Mutating a minibinder against a Flavobacterium Mop domain-containing protein

The target was a Mop domain-containing protein from Flavobacterium.

Target sequence: MNVLQGIITEIKSHEGLSLVKVKANDFVFSSIVLDTPETAGYLKLDNVVKIIFKETEVIISTALNPNISIQNQLLCRVESIKKGVILSQVTLMAGKQTIESIITTNACEQLALHENDNVMALIKTNEVSLSAHD

Starting binder sequence: RIIRIVRVEIEYDEKLGFYFLRARLAYRLGGEDRLFDIALNVFVKSKEDAEKAAERYRKRFSAR

Here is the predicted structure of the unmutated complex.
């Protein structure tokens, strides 16, 4: 899994769900959690949390300003590509940190991904988890 | 609104060395029940703690 660290900056809760915004350096993440401030003590403004998401849930767009409903959009640079037969691992520089994406090798080839390309990393809000900082 | 939790799954991440949870919810939207998959905020080192957490989530909407 990818792990970043951030600070909770917004919480909007309704009927057992919360939409949480977390600032991590130059990025703002959005996460939908099955918790509210009443059910989970970690849901407080200014709390430090880990931001966690699977490599397989990181979508790559070569369009750098995609008009798409996916809320987590990170401008990245391709650092490296490890192509397998079916799956490829793409390492992305997100500011000074790296995140990994696992996509099909077919998708990697259709996008013509190369090292040093600028891309947009896309992650759905329901695929982002928050963990209390230990 | 969330009607019930249909399933809670426990997965293990070998790279980071922890168990984590995912849930499938029955969610009512526009007068229809929809399935919605969500990552849960549980990250634990032992499978026992993961099972305890999964059971807490499974009960969360069962007493309605």
């Amino acid at each position: 899994m990818n792990v970043l660290q951030g600070i909770i900056t917004e919480i909007k809760s309704h009927e057992g769900l919360s939409l949480v915004k977390v600032k991590a350096n130059d990025f703002v993440f959005s996460s939908i959690v099955l918790d509210t401030p009443e059910t989970a003590g970690y849901l407080k403004l200014d709390n430090v949390v880990k931001i966690i998401f699977k490599e397989t849930e990181v979508i790559i767009s070569t369009a750098l300003n995609p008009n798409i409903s996916i809320q987590n959009q990170l401008l990245c640079r391709v650092e490296s590509i490890k192509k397998g037969v079916i799956l490829s691992q793409v390492t992305l520089m997100a500011g000074k940190q790296t995140i990994e994406s696992i996509i099909t090798t077919n998708a990697c080839e259709q996008l013509a991904l190369h090292e040093n390309d600028n891309v947009m990393a896309l992650i759905k809000t329901n695929e982002v988890s928050l963990s209390a900082h230990d | 609104r969330i009607i019930r939790i249909v399933r809670v799954e426990i997965e293990y991440d070998e790279k980071l060395g922890f168990y984590f949870l995912r849930a499938r919810l029955a969610y009512r939207l526009g007068g229809e029940d929809r399935l919605f998959d969500i990552a849960l905020n549980v990250f634990v080192k032992s499978k026992e703690d993961a099972e305890k957490a999964a059971e807490r989530y499974r009960k969360r909407f069962s007493a309605r």

All structures and effects described here were computed, not measured in an experiment.

The first candidate was F18A/Y57F. In the starting binder, which was the first baseline, strand residue F18 rested on target M1 and helix residue Y57 on target L34. The pair was predicted to be harmless, though without benefit, and the baseline stood. F57 still covered L34 while A18 lost contact, suggesting that the ring at 18 was dispensable.

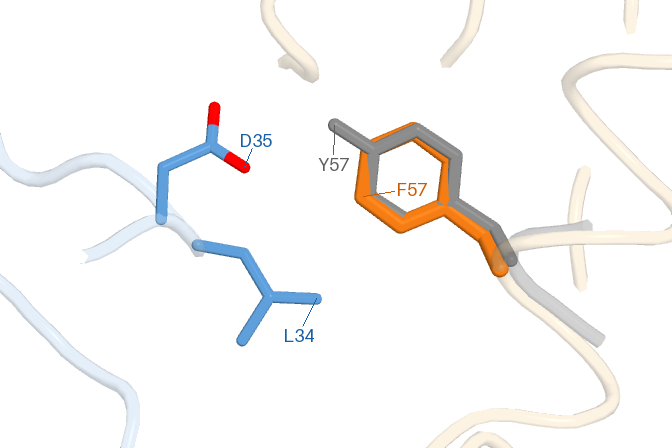
Y57F beside target L34 and D35, with the old side chain gray, the new one orange and target residues blue. Here and below, any dashes link polar atoms that lie close in one sampled model; a bond that most other predictions lack is treated as absent in the text.

Next came N41S, in a binder loop. The asparagine lay against target V33, Y42 and L130, hydrogen bonding to Y42 and the L130 backbone. This mutation was predicted to be helpful and entered the baseline. Serine kept only the L130 interactions, and binder Y57 gained a hydrogen bond to target D35. A smaller polar side chain may have made the same backbone bond with less crowding.

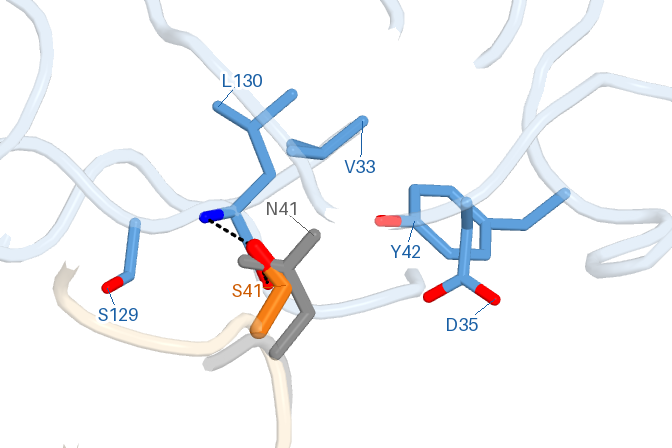
N41S among target V33, D35, Y42, S129 and L130.

E11Y/Y57M replaced a strand glutamate that formed a salt bridge with target K54, along with the tyrosine touching target L34 and D35. The prediction was neutral, so neither was adopted. Y11 found no lasting partner and M57 kept only the L34 contact, so the lost polar interactions were apparently not essential.

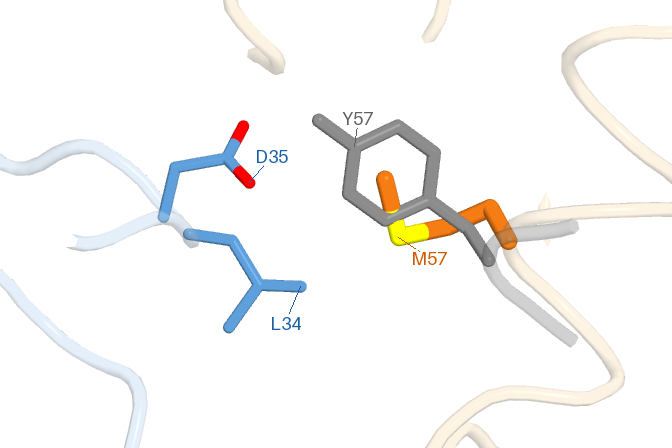
Y57M next to target L34 and D35.

In D13W/K15N, the original aspartate hydrogen bonded to the backbone of target M1, and the loop lysine grazed target E55 and E100. The candidate was predicted to be very harmful and was dropped. W13 leaned on target M1 and K54, while N15 made no steady contact. Trading a hydrogen bond for bulk may have been costly, though the lysine's loss could have contributed.

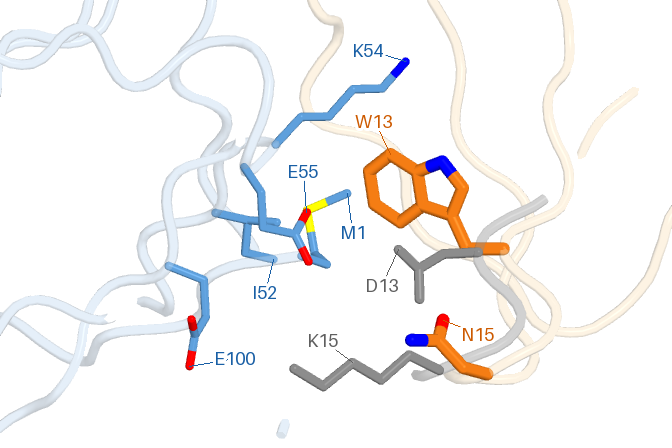
D13W/K15N with target M1, I52, K54, E55 and E100.

R1H/I38E altered the binder's first residue, which brushed target E15, and a strand isoleucine set against target I32. It proved harmful in the prediction and was discarded. H1 lost contact, while E38 still met I32. A charge on this nonpolar patch would be hard to hydrate, a plausible but unisolated cause.

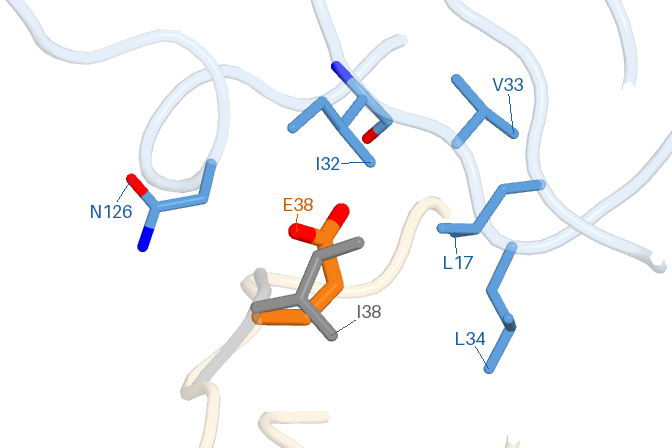
I38E facing target L17, I32, V33, L34 and N126.

R1E/F43V changed the same arginine near target E15, plus a strand phenylalanine lying across target I52, S129 and S131. The predicted effect was harmful, and the baseline stayed. E1 put negative charge beside E15, and the shorter V43 no longer reached S129. Either repulsion or reduced coverage could explain the result.

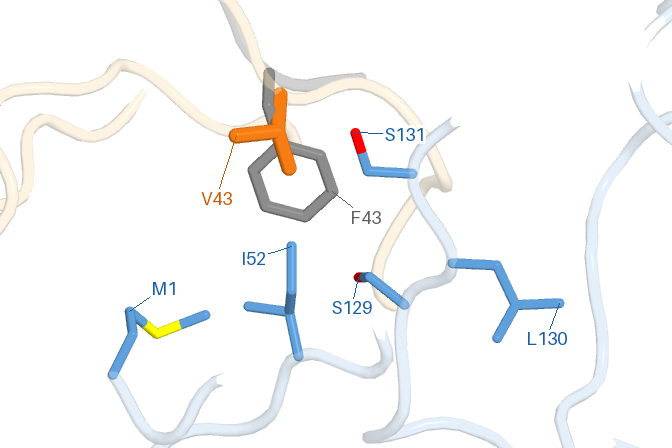
F43V with target M1, I52, S129, L130 and S131.

D13Y/L16V removed the aspartate bonded to the target M1 backbone and shortened a loop leucine touching target M1 and V3. This pair was set aside after being predicted to be harmful. Y13 touched M1 and hydrogen bonded to target E55, V16 reached only M1, and binder L40 lost its backbone bond to target S129. Both aromatic replacements of D13 had now accompanied setbacks, hinting that its small polar side chain mattered.

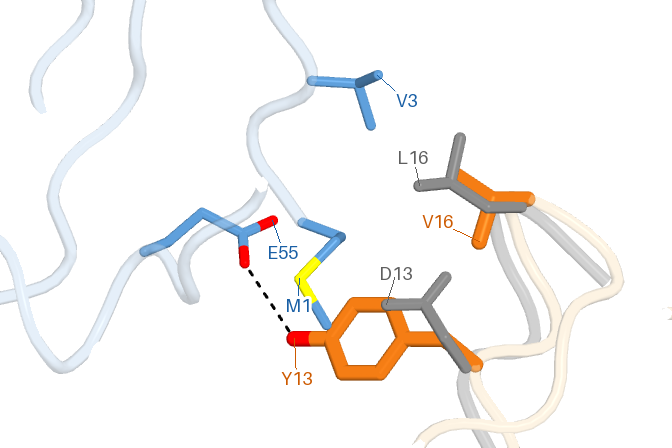
D13Y/L16V near target M1, V3 and E55.

F20Y added a hydroxyl to a strand ring that sat against target M1 and K54. It was predicted to be harmless but no better, and was not kept. Tyrosine touched the same residues, so the shared ring probably did the work.

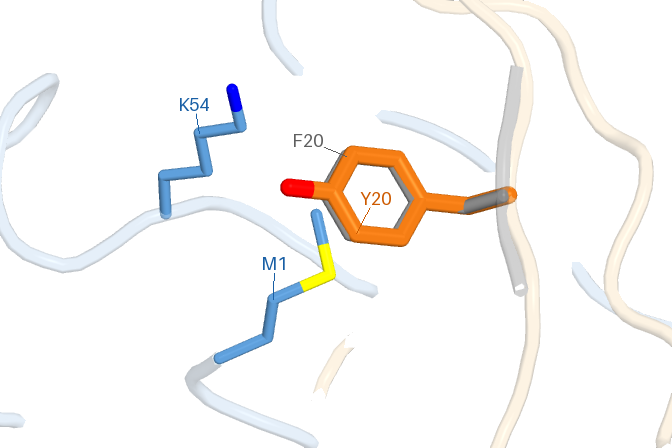
F20Y against target M1 and K54.

F36N replaced a strand phenylalanine resting on target N126. The prediction marked it as very harmful, and F36 stayed. Asparagine made no steady contact, and binder L25 also came away from target L34. This single mutation suggested that the broad ring both covered the target and supported nearby packing.

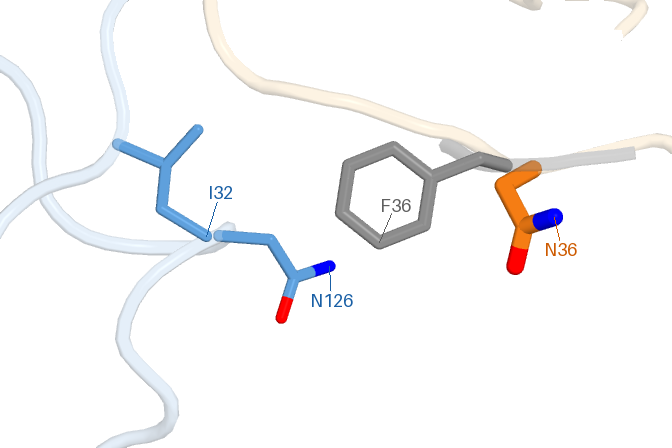
F36N near target I32 and N126.

I3V trimmed a strand residue that had no consistent target contact. With a neutral prediction, it left the baseline unchanged. Valine did not reach the target either, which probably explains the indifference.

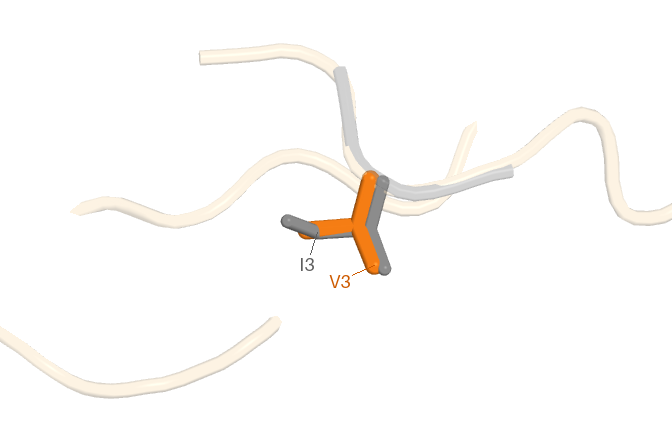
I3V, with no target residue close enough to be drawn.

K15E/R60K reversed the charge that skimmed target E55 and E100, and replaced a helix arginine that bonded to the target L34 backbone and paired with target D35. Together they were predicted to be harmless, without earning adoption. K60 kept the salt bridge and touched L34, while the new binder glutamate sat near E55. Positive charge thus seemed sufficient at 60 and unnecessary at 15, casting more suspicion on D13W in the earlier pair.

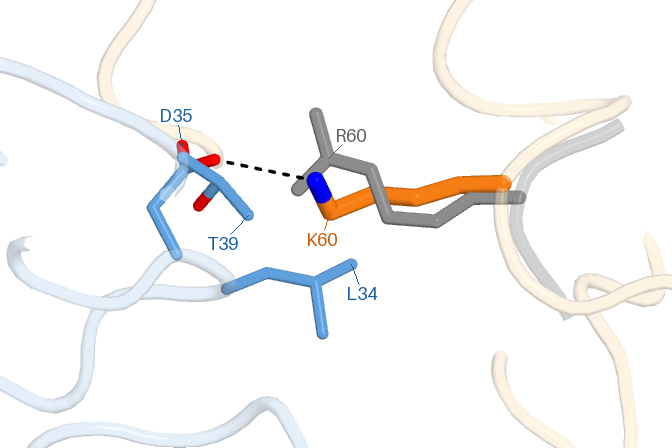
R60K beside target L34, D35 and T39.

F36L/D37S changed two neighbors that met target N126, the first through its ring and the second through its backbone. The candidate was predicted to be harmful and went no further. S37 preserved the backbone bond, which needs no particular side chain, but L36 lost contact. The missing ring was the likelier cause, suggesting that hydrophobicity alone was not enough.

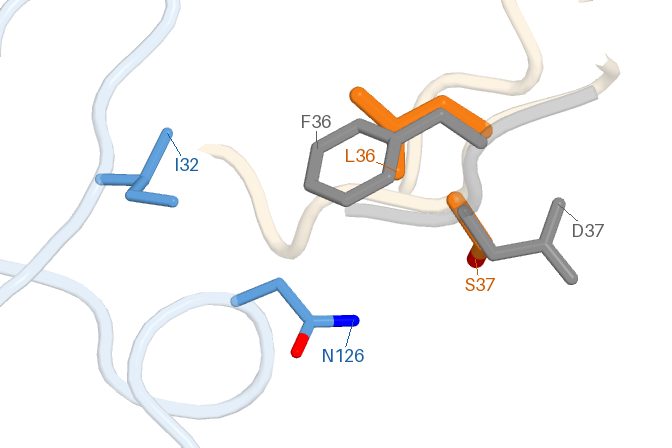
F36L/D37S with target I32 and N126.

I2V/A63V involved loops at opposite ends of the binder, where I2 touched target L17 and A63 had no regular partner. The combination was predicted to be helpful and became the baseline. V2 now met target E15, binder I3 settled onto target L17 and L34, and binder R60 reached target T39. V63 stayed out of contact. The shorter residue at 2 may have let its neighbor move in, although neither mutation was tested alone.

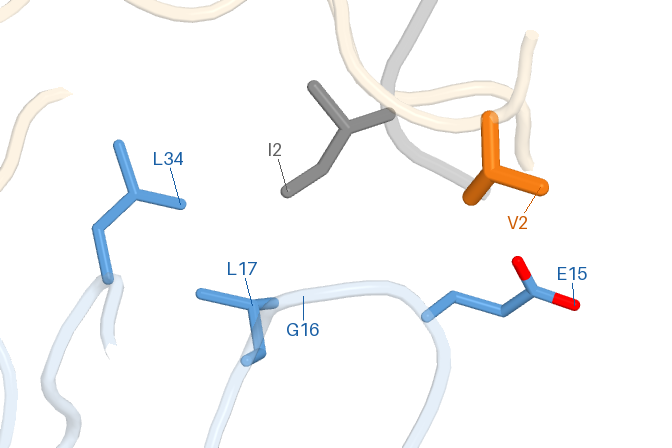
I2V among target E15, G16, L17 and L34.

F20Y/G30D revisited the ring against target M1 and K54 and changed a loop glycine with no steady contact. Its predicted effect was neutral, and it was passed over. Y20 now hydrogen bonded to K54, while D30 found no partner. An exposed hydrogen bond competes with water, perhaps explaining why it added little.

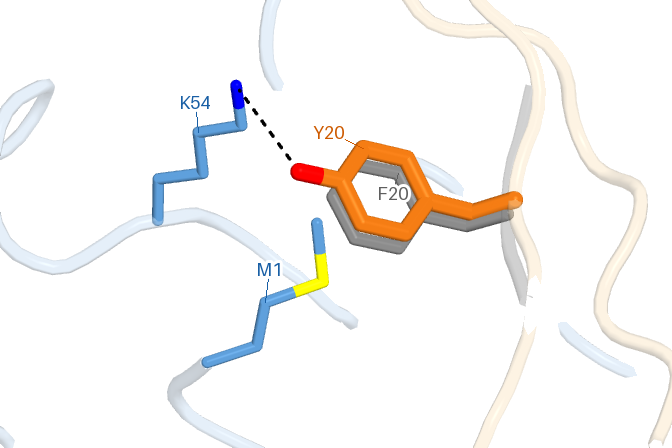
F20Y alongside target M1 and K54.

V2I/I3V changed the valine on target E15 and the isoleucine on target L17 and L34. This candidate was predicted to be harmful, so the baseline held. I2 returned to L17, and V3 made no lasting contact. Since I3V had been harmless earlier, the loss probably reflected undoing the arrangement that V2 and I3 had formed together.

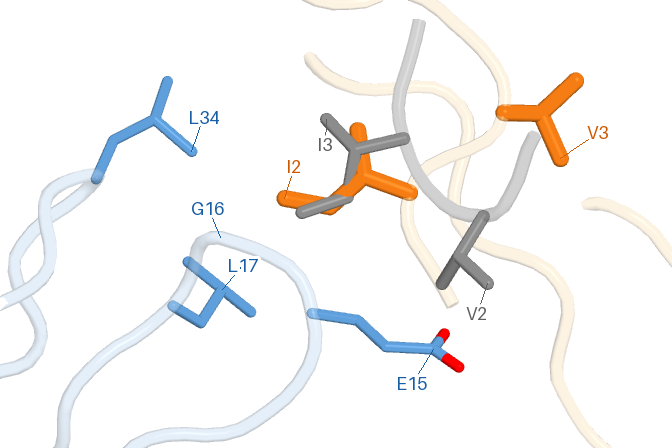
V2I/I3V with target E15, G16, L17 and L34.

In V2A/F61Y, the valine had touched target E15, and the helix phenylalanine target G16 and L34. A harmful prediction ruled the pair out. A2 still met E15, but Y61 lost G16, and binder R60 lost its bond to the target L34 backbone. The added hydroxyl may have nudged the helix, though the smaller alanine could share responsibility.

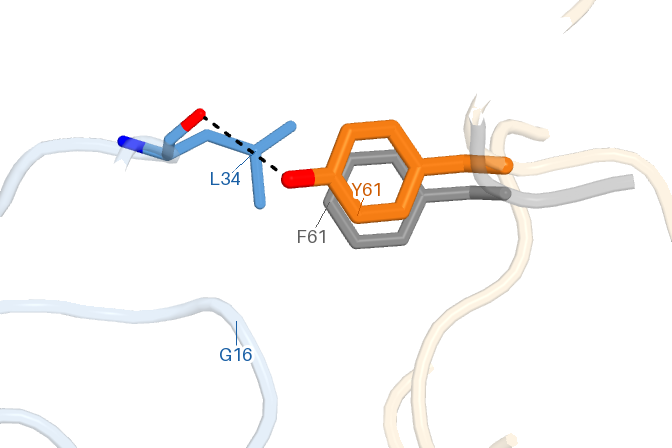
F61Y next to target G16 and L34.

L25M/S41G replaced a strand leucine on target L34 and the serine bonded to the target L130 backbone. It was predicted to be very harmful and was abandoned. M25 still touched L34, but G41 only skimmed target S129, L130 and S131. Binder L40 lost its bond to S129, and binder F36 left target N126. Glycine lacks serine's hydroxyl and is more flexible, so it may have loosened this stretch.

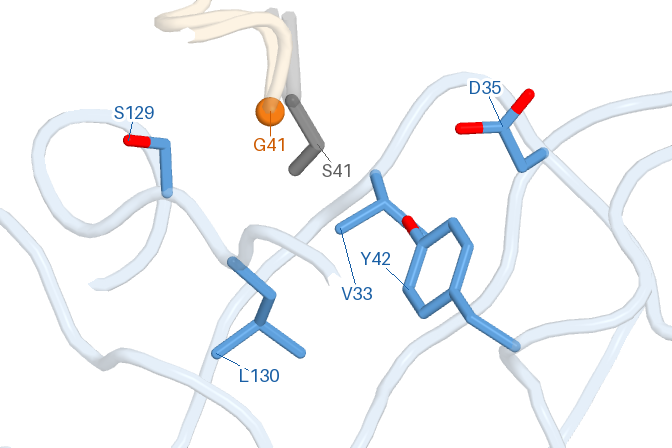
S41G among target V33, D35, Y42, S129 and L130.

F36K/S41N exchanged the ring on target N126 and the serine at target L130. The predicted result was again very harmful, and neither was retained. K36 touched N126 but brought positive charge near target K124. N41 regained its old contacts with target V33 and Y42. Earlier single mutations had favored both F36 and S41, so both changes probably hurt, despite the extra contacts.

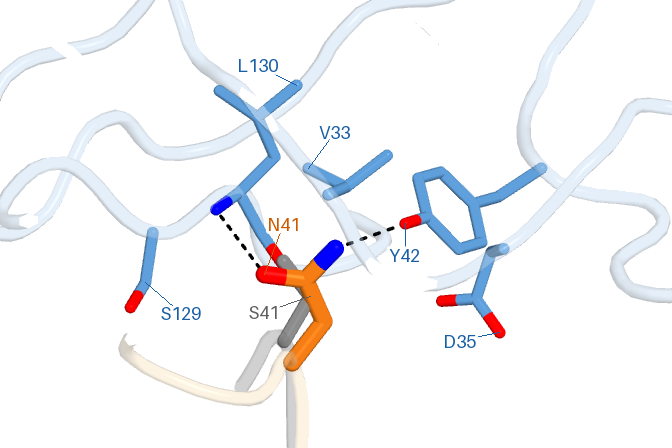
S41N with target V33, D35, Y42, S129 and L130.

F18R/I38M replaced the phenylalanine on target M1 and the isoleucine touching target I32, V33 and N126. The pair was predicted to be helpful and was carried forward. R18 had no steady contact, whereas M38 kept the isoleucine's partners and extended to target L17 and L34. Flexible, nonpolar methionine probably filled this patch better, although a contribution from R18 could not be excluded.

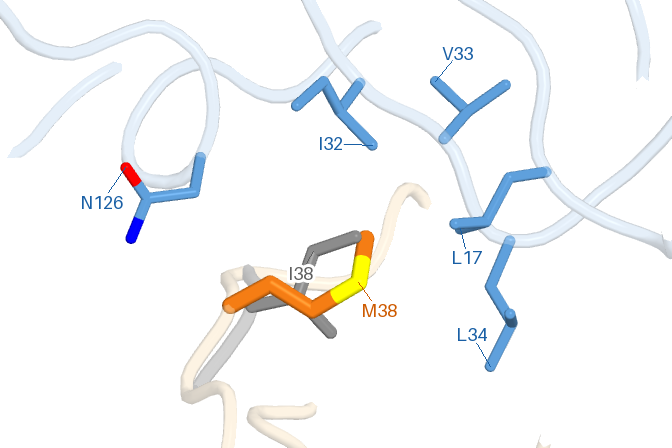
I38M against target L17, I32, V33, L34 and N126.

That candidate was the best overall, carrying I2V/F18R/I38M/S41 in place of the starting residues together with A63V, where S41 came from N41S. It was predicted to be far better than the starting binder, with a confidently modelled interface.

Final binder sequence: RVIRIVRVEIEYDEKLGRYFLRARLAYRLGGEDRLFDMALSVFVKSKEDAEKAAERYRKRFSVR

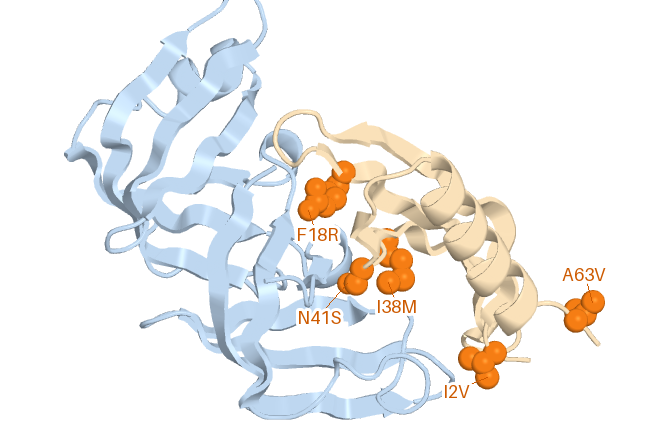
The final complex, with the target pale blue, the binder pale orange and side chains that differ from the start as orange spheres.

For this target, the predictions favor nonpolar coverage of its L17, I32, V33 and L34, with methionine at binder position 38 and support from binder I3, L25, L40 and F61. They favor valine at 2, phenylalanine at 36 over target N126, and serine at 41 bonded to the target L130 backbone, beside the backbone bonds that binder residues 37, 39 and 40 make to target N126 and S129. On evidence from paired mutations, they also favor keeping binder D13 at target M1, F43 over target I52, and a positive residue at 60 near target D35. Binder positions 11, 15, 18, 20 and 57 appeared more tolerant.

The predictions argue against losing the ring at 36 or returning to asparagine at 41 and, less conclusively, against glycine at 41, bulky aromatics at 13 and negative charge at 38. Throughout, the fit of a side chain seemed to matter more than how many residues it touched.